Side-chain edits in a minibinder against Fusarium vanettenii NAD(P)H-hydrate epimerase

An arginine on a surface loop stood out at the binding site on the NAD(P)H-hydrate epimerase of Fusarium vanettenii, where it met the first helix of an 82-residue minibinder.

Target sequence: MAIKTLGAKAAAALDQELMSTGAFSIDQLMELAGLAVSQAVYRLQPLESGRRILVACGPGNNGGDGLVAARHLRHYGYNPTVFYPKRSKNDLYQRLAKQLEDLDVPFVDDFSSAVSSTDHIVDAIFGFSFSGEVREPFPAVIQALQETKLPVTSVDAPSSWDIENGPPESGLGSSFMPTALVSLTAPKPLVNHFRGRHFIGGRFVTPAIASKYGFEVPEYKGIDQVVEVETTGQKL

Starting binder: SELDRFIRELFNMIQDADLDDFDLSKLNPDDFDLSDEDRQIVEEAYQQAEQIAQANGGQGQFSINDPLFADFFLRHLIALRQ

Computed backbone of the complex, before any changes:
Amino acid sequence: MAIKTLGAKAAAALDQELMSTGAFSIDQLMELAGLAVSQAVYRLQPLESGRRILVACGPGNNGGDGLVAARHLRHYGYNPTVFYPKRSKNDLYQRLAKQLEDLDVPFVDDFSSAVSSTDHIVDAIFGFSFSGEVREPFPAVIQALQETKLPVTSVDAPSSWDIENGPPESGLGSSFMPTALVSLTAPKPLVNHFRGRHFIGGRFVTPAIASKYGFEVPEYKGIDQVVEVETTGQKL
Amino acid sequence: SELDRFIRELFNMIQDADLDDFDLSKLNPDDFDLSDEDRQIVEEAYQQAEQIAQANGGQGQFSINDPLFADFFLRHLIALRQ
């Protein structure tokens, strides 16, 4: 049974409602989003299988989710490293970076070297807002992501994919298929093109809100902040 | 379309923000030949992002030159464009 997705207009309206009548701040939502991502990585990369996690962060909100995830992973006992080449001047992101620095999480300048020294990659470069050309230094990063044999977990969207239409038809990112995808708040139509392991996070969405927007909240177990769901794109 | 070009320019500004102070005033809708419908989309997306910025700008302060709020402006543009 195919999961219901939330198109871009409805997804943006849902985010707006959460931060208005829903009374969430962006800090609260980003913390919960990064927590969900960290739990997905915990399931995908057991500590005994390798503790090194490379988190690639873009300059926007998707990168912020990645920074939060890296912090939680450090507390779980992983050894995250962060590639954050275009640091935002926004106070929230600066505070997130400081929190990682205070935990002695390394920030690396050379993505290729970092890939050689990790067990799992978190793609937190571009998400919902991706809408144009991939600019330096990220083209080489995305090329590496689509070529690597290491497991890759993408946050909200595989970087370079369109939120509605999935991967580009040609060029950079057209062959990028991450190992896992974590849809945040609600799955978007791009999940119909995704063939890896699919997780949904965003336990702050109540059944009443989900019903208003025409999708169902997945059934979370216990204290889980993420749920693995059946992958839509594998139905051939 | 001119709206698609506006969206790409905003995305580029966000991608490049780490080197210079981000300055949203450098992206003026009047420099684009927007239809009335597209101009209303830009105005609505800006108002939505402004509401989020006001709620999250810490103690009521708002910064139009904050990439965080420009990202929400961009999200609403993408959403409203269809």

This arginine, Arg135, followed a target loop running from Phe126 to Glu133. The site also included the target's Lys86 to Asn90 loop and a surface formed by Gln16, Met19 and Ile26. All structures and outcomes were computed, and none was measured in a laboratory. Each trial was compared with the parent sequence, the best design up to that point.

Trial 1. R75M replaced an arginine in binder helix 3 that formed a salt bridge with target Asp15 and lay against Phe128. The variant was predicted to bind more tightly and became the parent sequence. Met75 gave up the salt bridge but packed against target Ala12, Asp15 and Phe128. A flexible nonpolar chain probably suited this spot because it could cover the surface without the cost of stripping water from a charge.

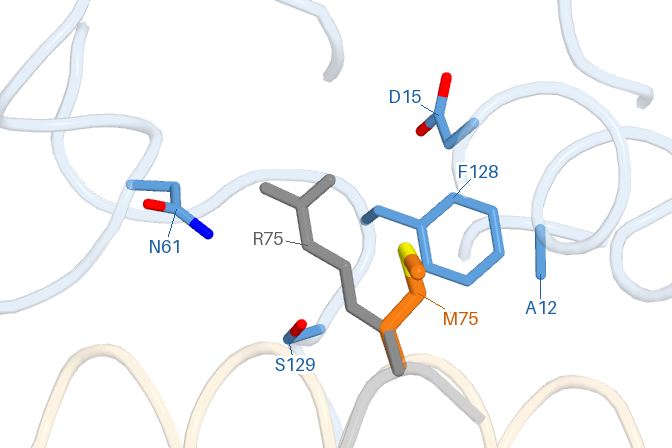
R75M near target Ala12, Asp15 and Phe128, with the old side chain in gray, the new one in orange and target residues in blue. In every panel, a dashed line is a polar contact in that particular model; a bond that most other predictions lack is treated as absent in the text.

Trial 2. L68M changed a helix 3 leucine that rested on target Ile26 and Asn90. The modelled interface improved, and the edit was carried forward. Met68 kept those contacts and also reached target Leu92 and Tyr93, suggesting that a longer, unbranched chain filled this largely hydrophobic patch better.

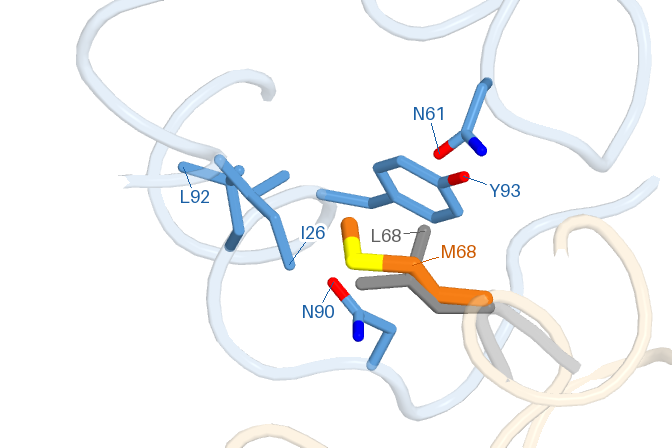
L68M with target Ile26, Asn90, Leu92 and Tyr93.

Trial 3. F11Q removed a ring in binder helix 1 that lay across target Phe126, Phe130, Ser131 and Gly132. The design was expected to be a much weaker binder and was discarded. Gln11 touched only Ser131, hydrogen bonding to its backbone. That bond apparently could not replace broad nonpolar contact with the loop.

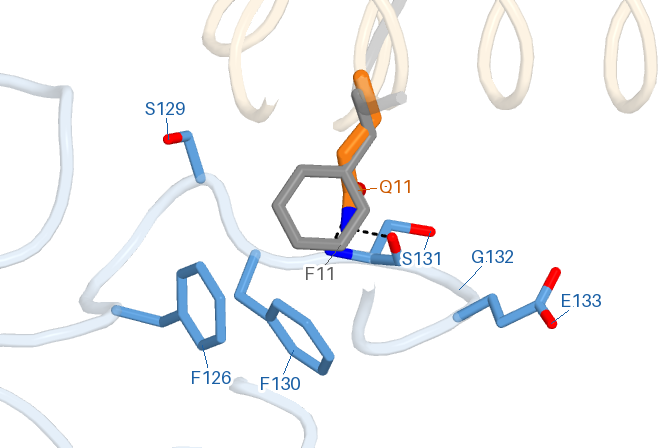
F11Q beside target Phe126, Phe130, Ser131 and Gly132.

Trial 4. F11I+I52V altered the same phenylalanine and shortened a helix 2 isoleucine that contacted target Gln16, Met19 and Ile26. The pair underperformed badly in silico and was not kept. No reliable binding arrangement emerged, so new contacts could not be described. Both edits reduced hydrophobic bulk, and either or both could have caused the loss.

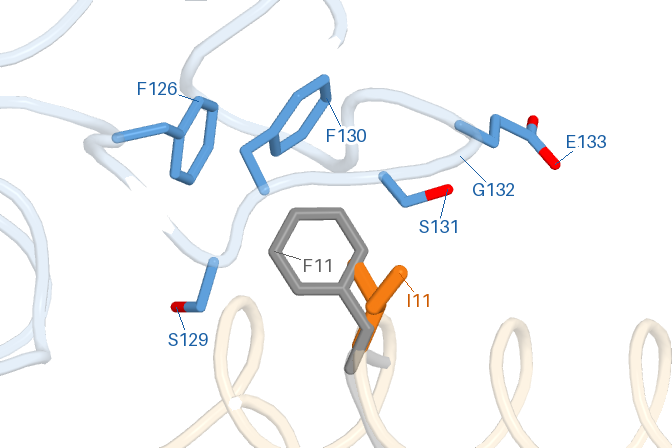
F11I, from the F11I+I52V variant, with target Phe126, Phe130 and Ser131.

Trial 5. P67Y replaced the proline near the start of helix 3, which touched target Ser88. Predicted binding was far weaker, so the proline stayed. Tyr67 reached target Pro59 as well as Ser88, but binder Leu19 lost its backbone hydrogen bond with target Arg87, and binder Met75 lost contact with target Asp15. The large ring may have pushed the binder out of its seat.

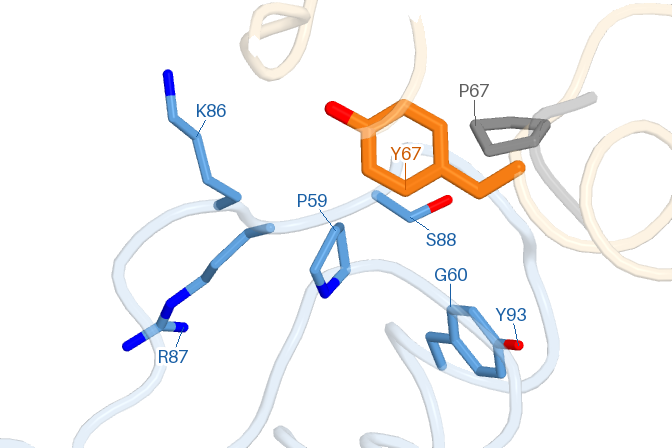
P67Y among target Pro59, Arg87 and Ser88.

Trial 6. Q51E placed a charge on a helix 2 residue that hydrogen bonded to target Gln16. The modelled interface was essentially unchanged, and the edit was dropped. Glu51 only grazed Gln16, while binder Gln82 gained contact with target Glu164. The lost bond was probably dispensable, since binder Gln48 and His76 also engaged Gln16.

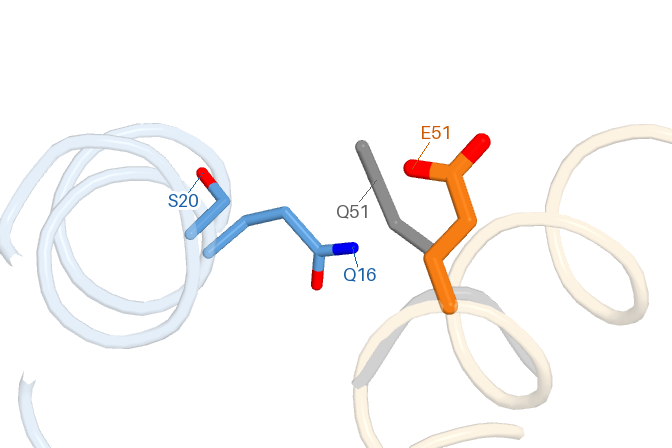
Q51E near target Gln16 and Ser20.

Trial 7. M75F exchanged the methionine lying on target Ala12, Asp15 and Phe128 for an aromatic residue. This variant was predicted to bind more weakly, and Met75 was retained. Phe75 touched the same residues, but binder Gln48 lost its hydrogen bonds and packing with target Gln16. A rigid ring may have fitted less easily than methionine and shifted the neighbouring helix.

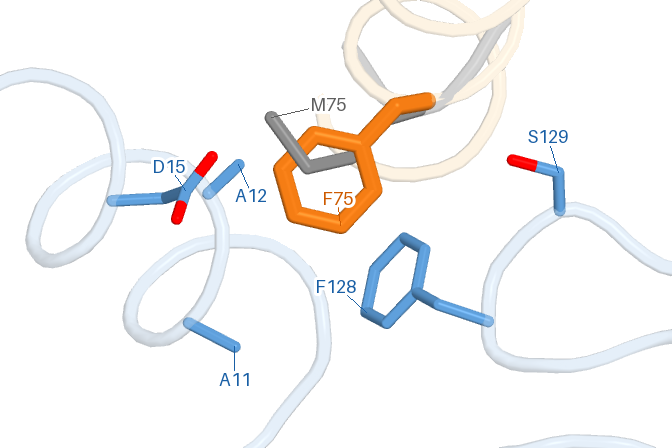
M75F with target Ala12, Asp15 and Phe128.

Trial 8. L19E changed a leucine in the loop after binder helix 1, which packed against target Arg87 and shared a backbone hydrogen bond with it. The variant performed about as well in silico and was not adopted. Glu19 kept the bond, lost the packing and formed no salt bridge with the basic target loop, suggesting that the side chain contributed little.

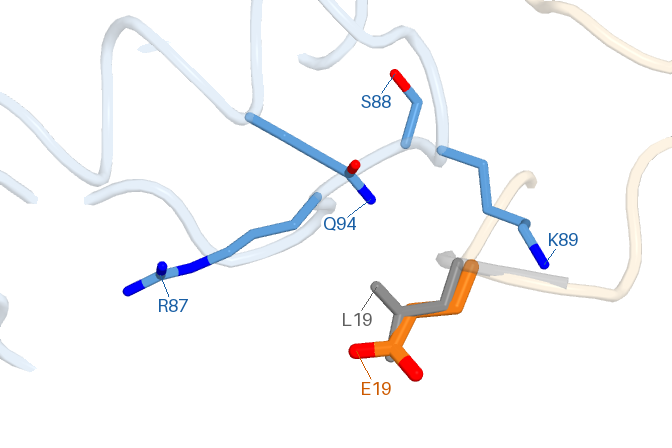
L19E beside target Arg87, Ser88 and Lys89.

Trial 9. N12D made an acid of the helix 1 asparagine that rested against target Arg135. Predicted binding stayed about level, and the parent sequence stood. Asp12 formed a salt bridge with Arg135, but binder Asp16 switched from that arginine to target Lys86, and binder Leu19 lost its bond to target Arg87. The charge pairs seem to have been reshuffled without net benefit.

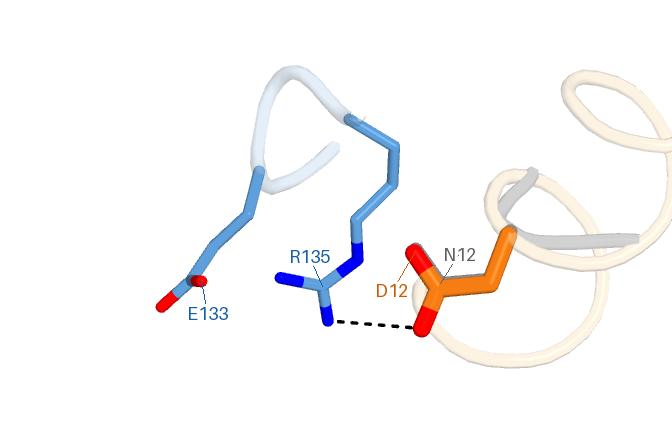
N12D with target Glu133 and Arg135.

Trial 10. Q15F+I78N combined edits in helices 1 and 3. Binder Gln15 had packed against target Phe126, Val134 and Arg135 and hydrogen bonded to the backbone of Glu133 and Arg135, while binder Ile78 had covered target Phe128, Ser129 and Ser131. The modelled interface deteriorated sharply, and neither edit was kept. Phe15 found new neighbours, including target Pro59 and Phe138, but could not make the hydrogen bonds. Asn78 hardly reached the target, and binder Phe11 slipped off target Phe126 and Gly132. Both edits plausibly loosened the hold on this loop, though their effects were not separated.

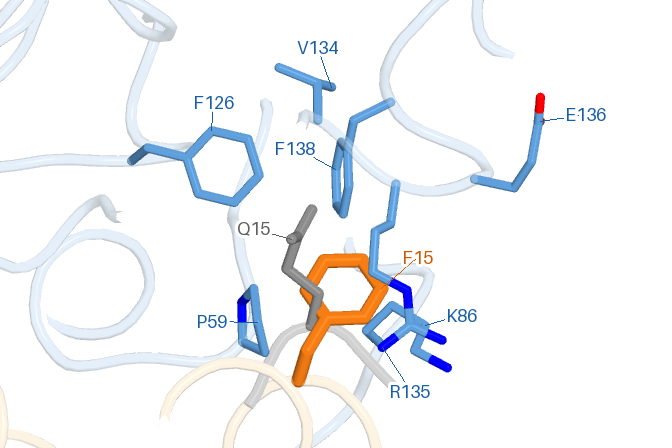
Q15F, from the Q15F+I78N variant, among target Pro59, Phe126, Arg135 and Phe138.

Trial 11. R8S shortened a helix 1 arginine that only brushed target Ser131 and Gly132. Expected binding was much the same, and Arg8 remained. Ser8 made only marginal contact with Ser131, consistent with a position at the rim of the interface.

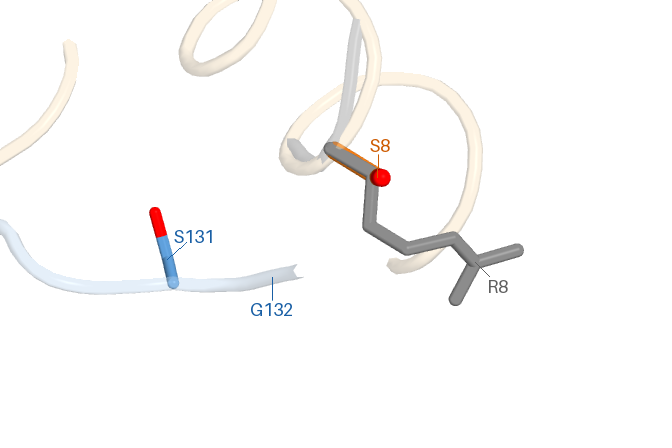
R8S near target Ser131 and Gly132.

Trial 12. D66E lengthened the aspartate just before helix 3, which packed against and hydrogen bonded to target Asn90. The design was expected to be a weaker binder and was set aside. Glu66 kept both interactions and added contact with target Lys89, so the contacts did not explain the decline. Aspartate often caps the start of a helix better than glutamate, which may have mattered here.

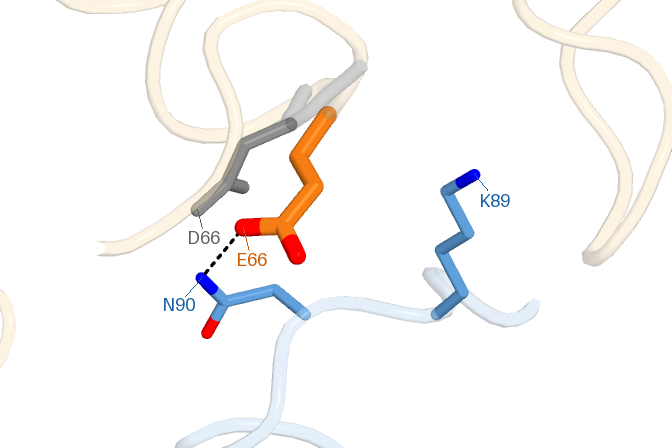
D66E with target Lys89 and Asn90.

Trial 13. F11Y+F72Y added hydroxyl groups to Phe11, on the target's Phe126 to Gly132 stretch, and to Phe72 in helix 3, on target Met19 and Ile26. The variant was predicted to bind far more weakly and was rejected. Tyr72 kept its contacts and gained a hydrogen bond to target Asn61. Tyr11, however, lost target Phe126 and Gly132, and binder Gln15 lost its bonds to the target backbone. This pattern hinted at crowding around position 11, although neither tyrosine was tested alone.

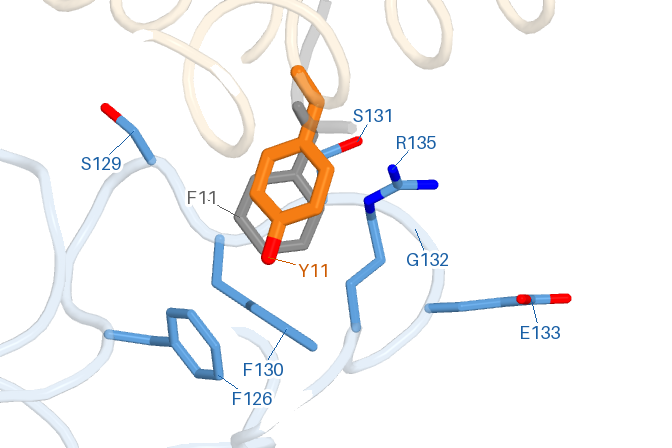
F11Y, from the F11Y+F72Y variant, with target Phe126, Phe130, Ser131 and Gly132.

Trial 14. L19D+N56K replaced the loop leucine beside target Arg87 and a helix 2 asparagine that lay on target Ser25 and Ile26, hydrogen bonding to the Ile26 backbone. The modelled interface neither improved nor deteriorated appreciably, and the parent sequence was kept. Asp19 only skimmed target Lys89, and Lys56 made no consistent contact. The original interactions were perhaps minor, unless the edits offset each other.

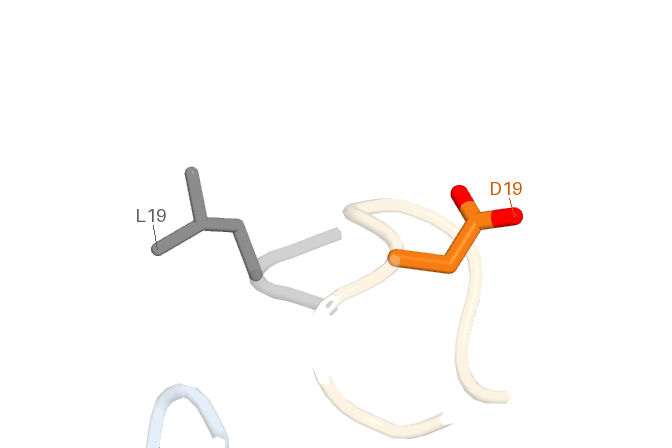
L19D, with the old binder superimposed on the new pose and no target residue close enough to be drawn.

Trial 15. N56Q+P67V lengthened that same asparagine and replaced the proline touching target Ser88. The pair outperformed the parent sequence in silico, and both edits were carried forward. Gln56 hydrogen bonded to the backbone of target Met19, Phe24 and Ile26, while Val67 stayed on Ser88. Binder Ala55 gained contact with target Ser20, and the backbone of binder Leu19 bonded to target Lys89. The longer reach of glutamine offered a plausible explanation, but valine may also have contributed.

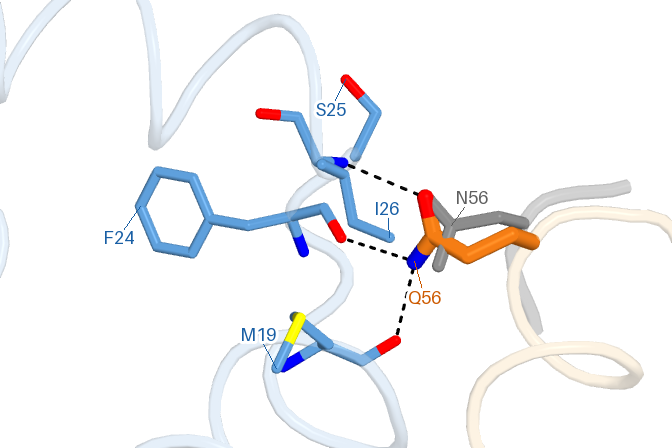
N56Q, from the N56Q+P67V variant, with target Met19, Phe24, Ser25 and Ile26.

Trial 16. L19E was applied to the new parent sequence, in which Leu19 packed against target Arg87 and made backbone hydrogen bonds with Arg87 and Lys89. No clear change in binding was predicted, and the leucine stayed. Glu19 retained only the bond to Arg87, while binder Asp20 formed a salt bridge with target Lys89, possibly an even exchange.

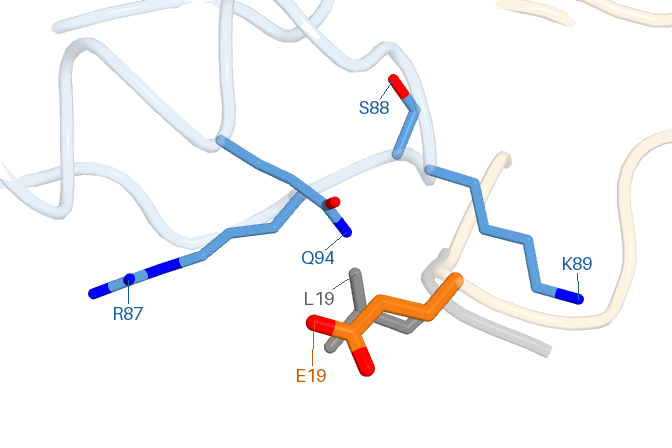
L19E near target Arg87, Ser88 and Lys89.

Trial 17. F11Q was also applied to this parent sequence, where the ring still covered target Phe126, Phe130, Ser131 and Gly132. The variant underperformed in silico, though less severely than in trial 3, and was not kept. Gln11 touched Phe130 and Ser131 and hydrogen bonded to the backbone of Ser131 and Glu133, but missed Phe126 and Gly132. Binder Asp71 also lost its bond to target Ser129. The polar contacts seemed to compensate only partly for the ring.

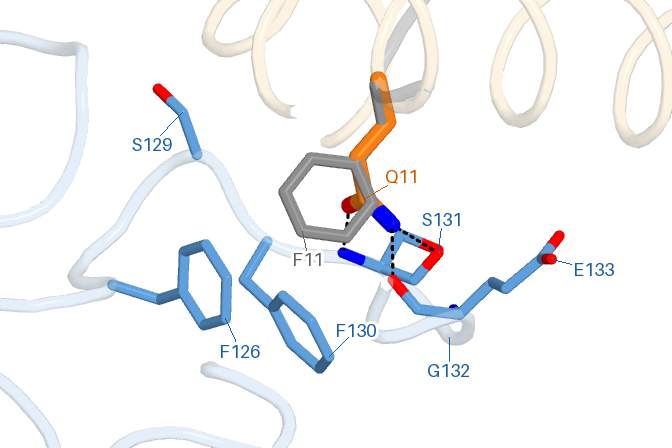
F11Q with target Phe126, Phe130, Ser131 and Glu133.

The best design overall came from trial 15 and carried N56Q+P67V+L68M+R75M. Its interface was modelled with confidence, and it was predicted to bind much more tightly than the starting binder.

Final binder: SELDRFIRELFNMIQDADLDDFDLSKLNPDDFDLSDEDRQIVEEAYQQAEQIAQAQGGQGQFSINDVMFADFFLMHLIALRQ

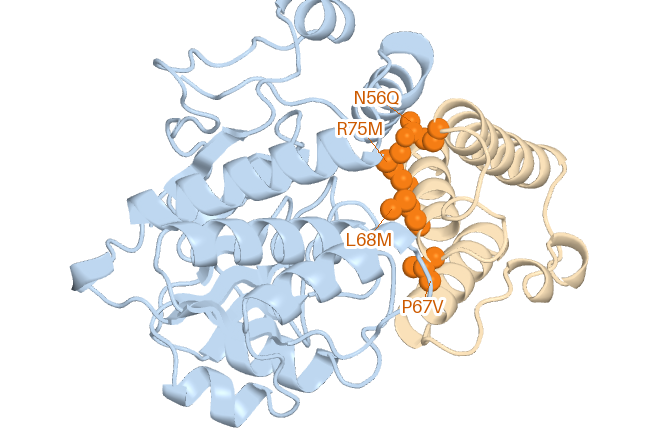
The final complex, with the target in pale blue, the binder in pale orange and side chains that differ from the start as orange spheres.

The predictions favored a binder that covered the target's nonpolar patches with closely fitting side chains. The clearest preference was for phenylalanine at binder position 11, against target Phe126 and Phe130, since every variant lacking it fared worse. Methionine was favored over leucine at position 68, where it reached target Leu92 and Tyr93, and over arginine or phenylalanine at position 75, between target Ala12 and Phe128. Hydrophobic binder residues Ile52, Phe72 and Ile78 completed this packing, although they were changed only in pairs with other edits.

Among the binder's polar residues, the predictions favored the short Asp66 beside target Asn90. With less certainty, they supported glutamines at positions 15 and 56, whose amides bonded to target backbone, and a compact residue such as valine at position 67. The edits tried at positions 8, 12, 19 and 51 made little difference, and added negative charge brought no predicted gain even beside target Arg135 or Arg87. The predictions argued against polar replacements for Phe11 and against bulky rings at positions 67 and 75.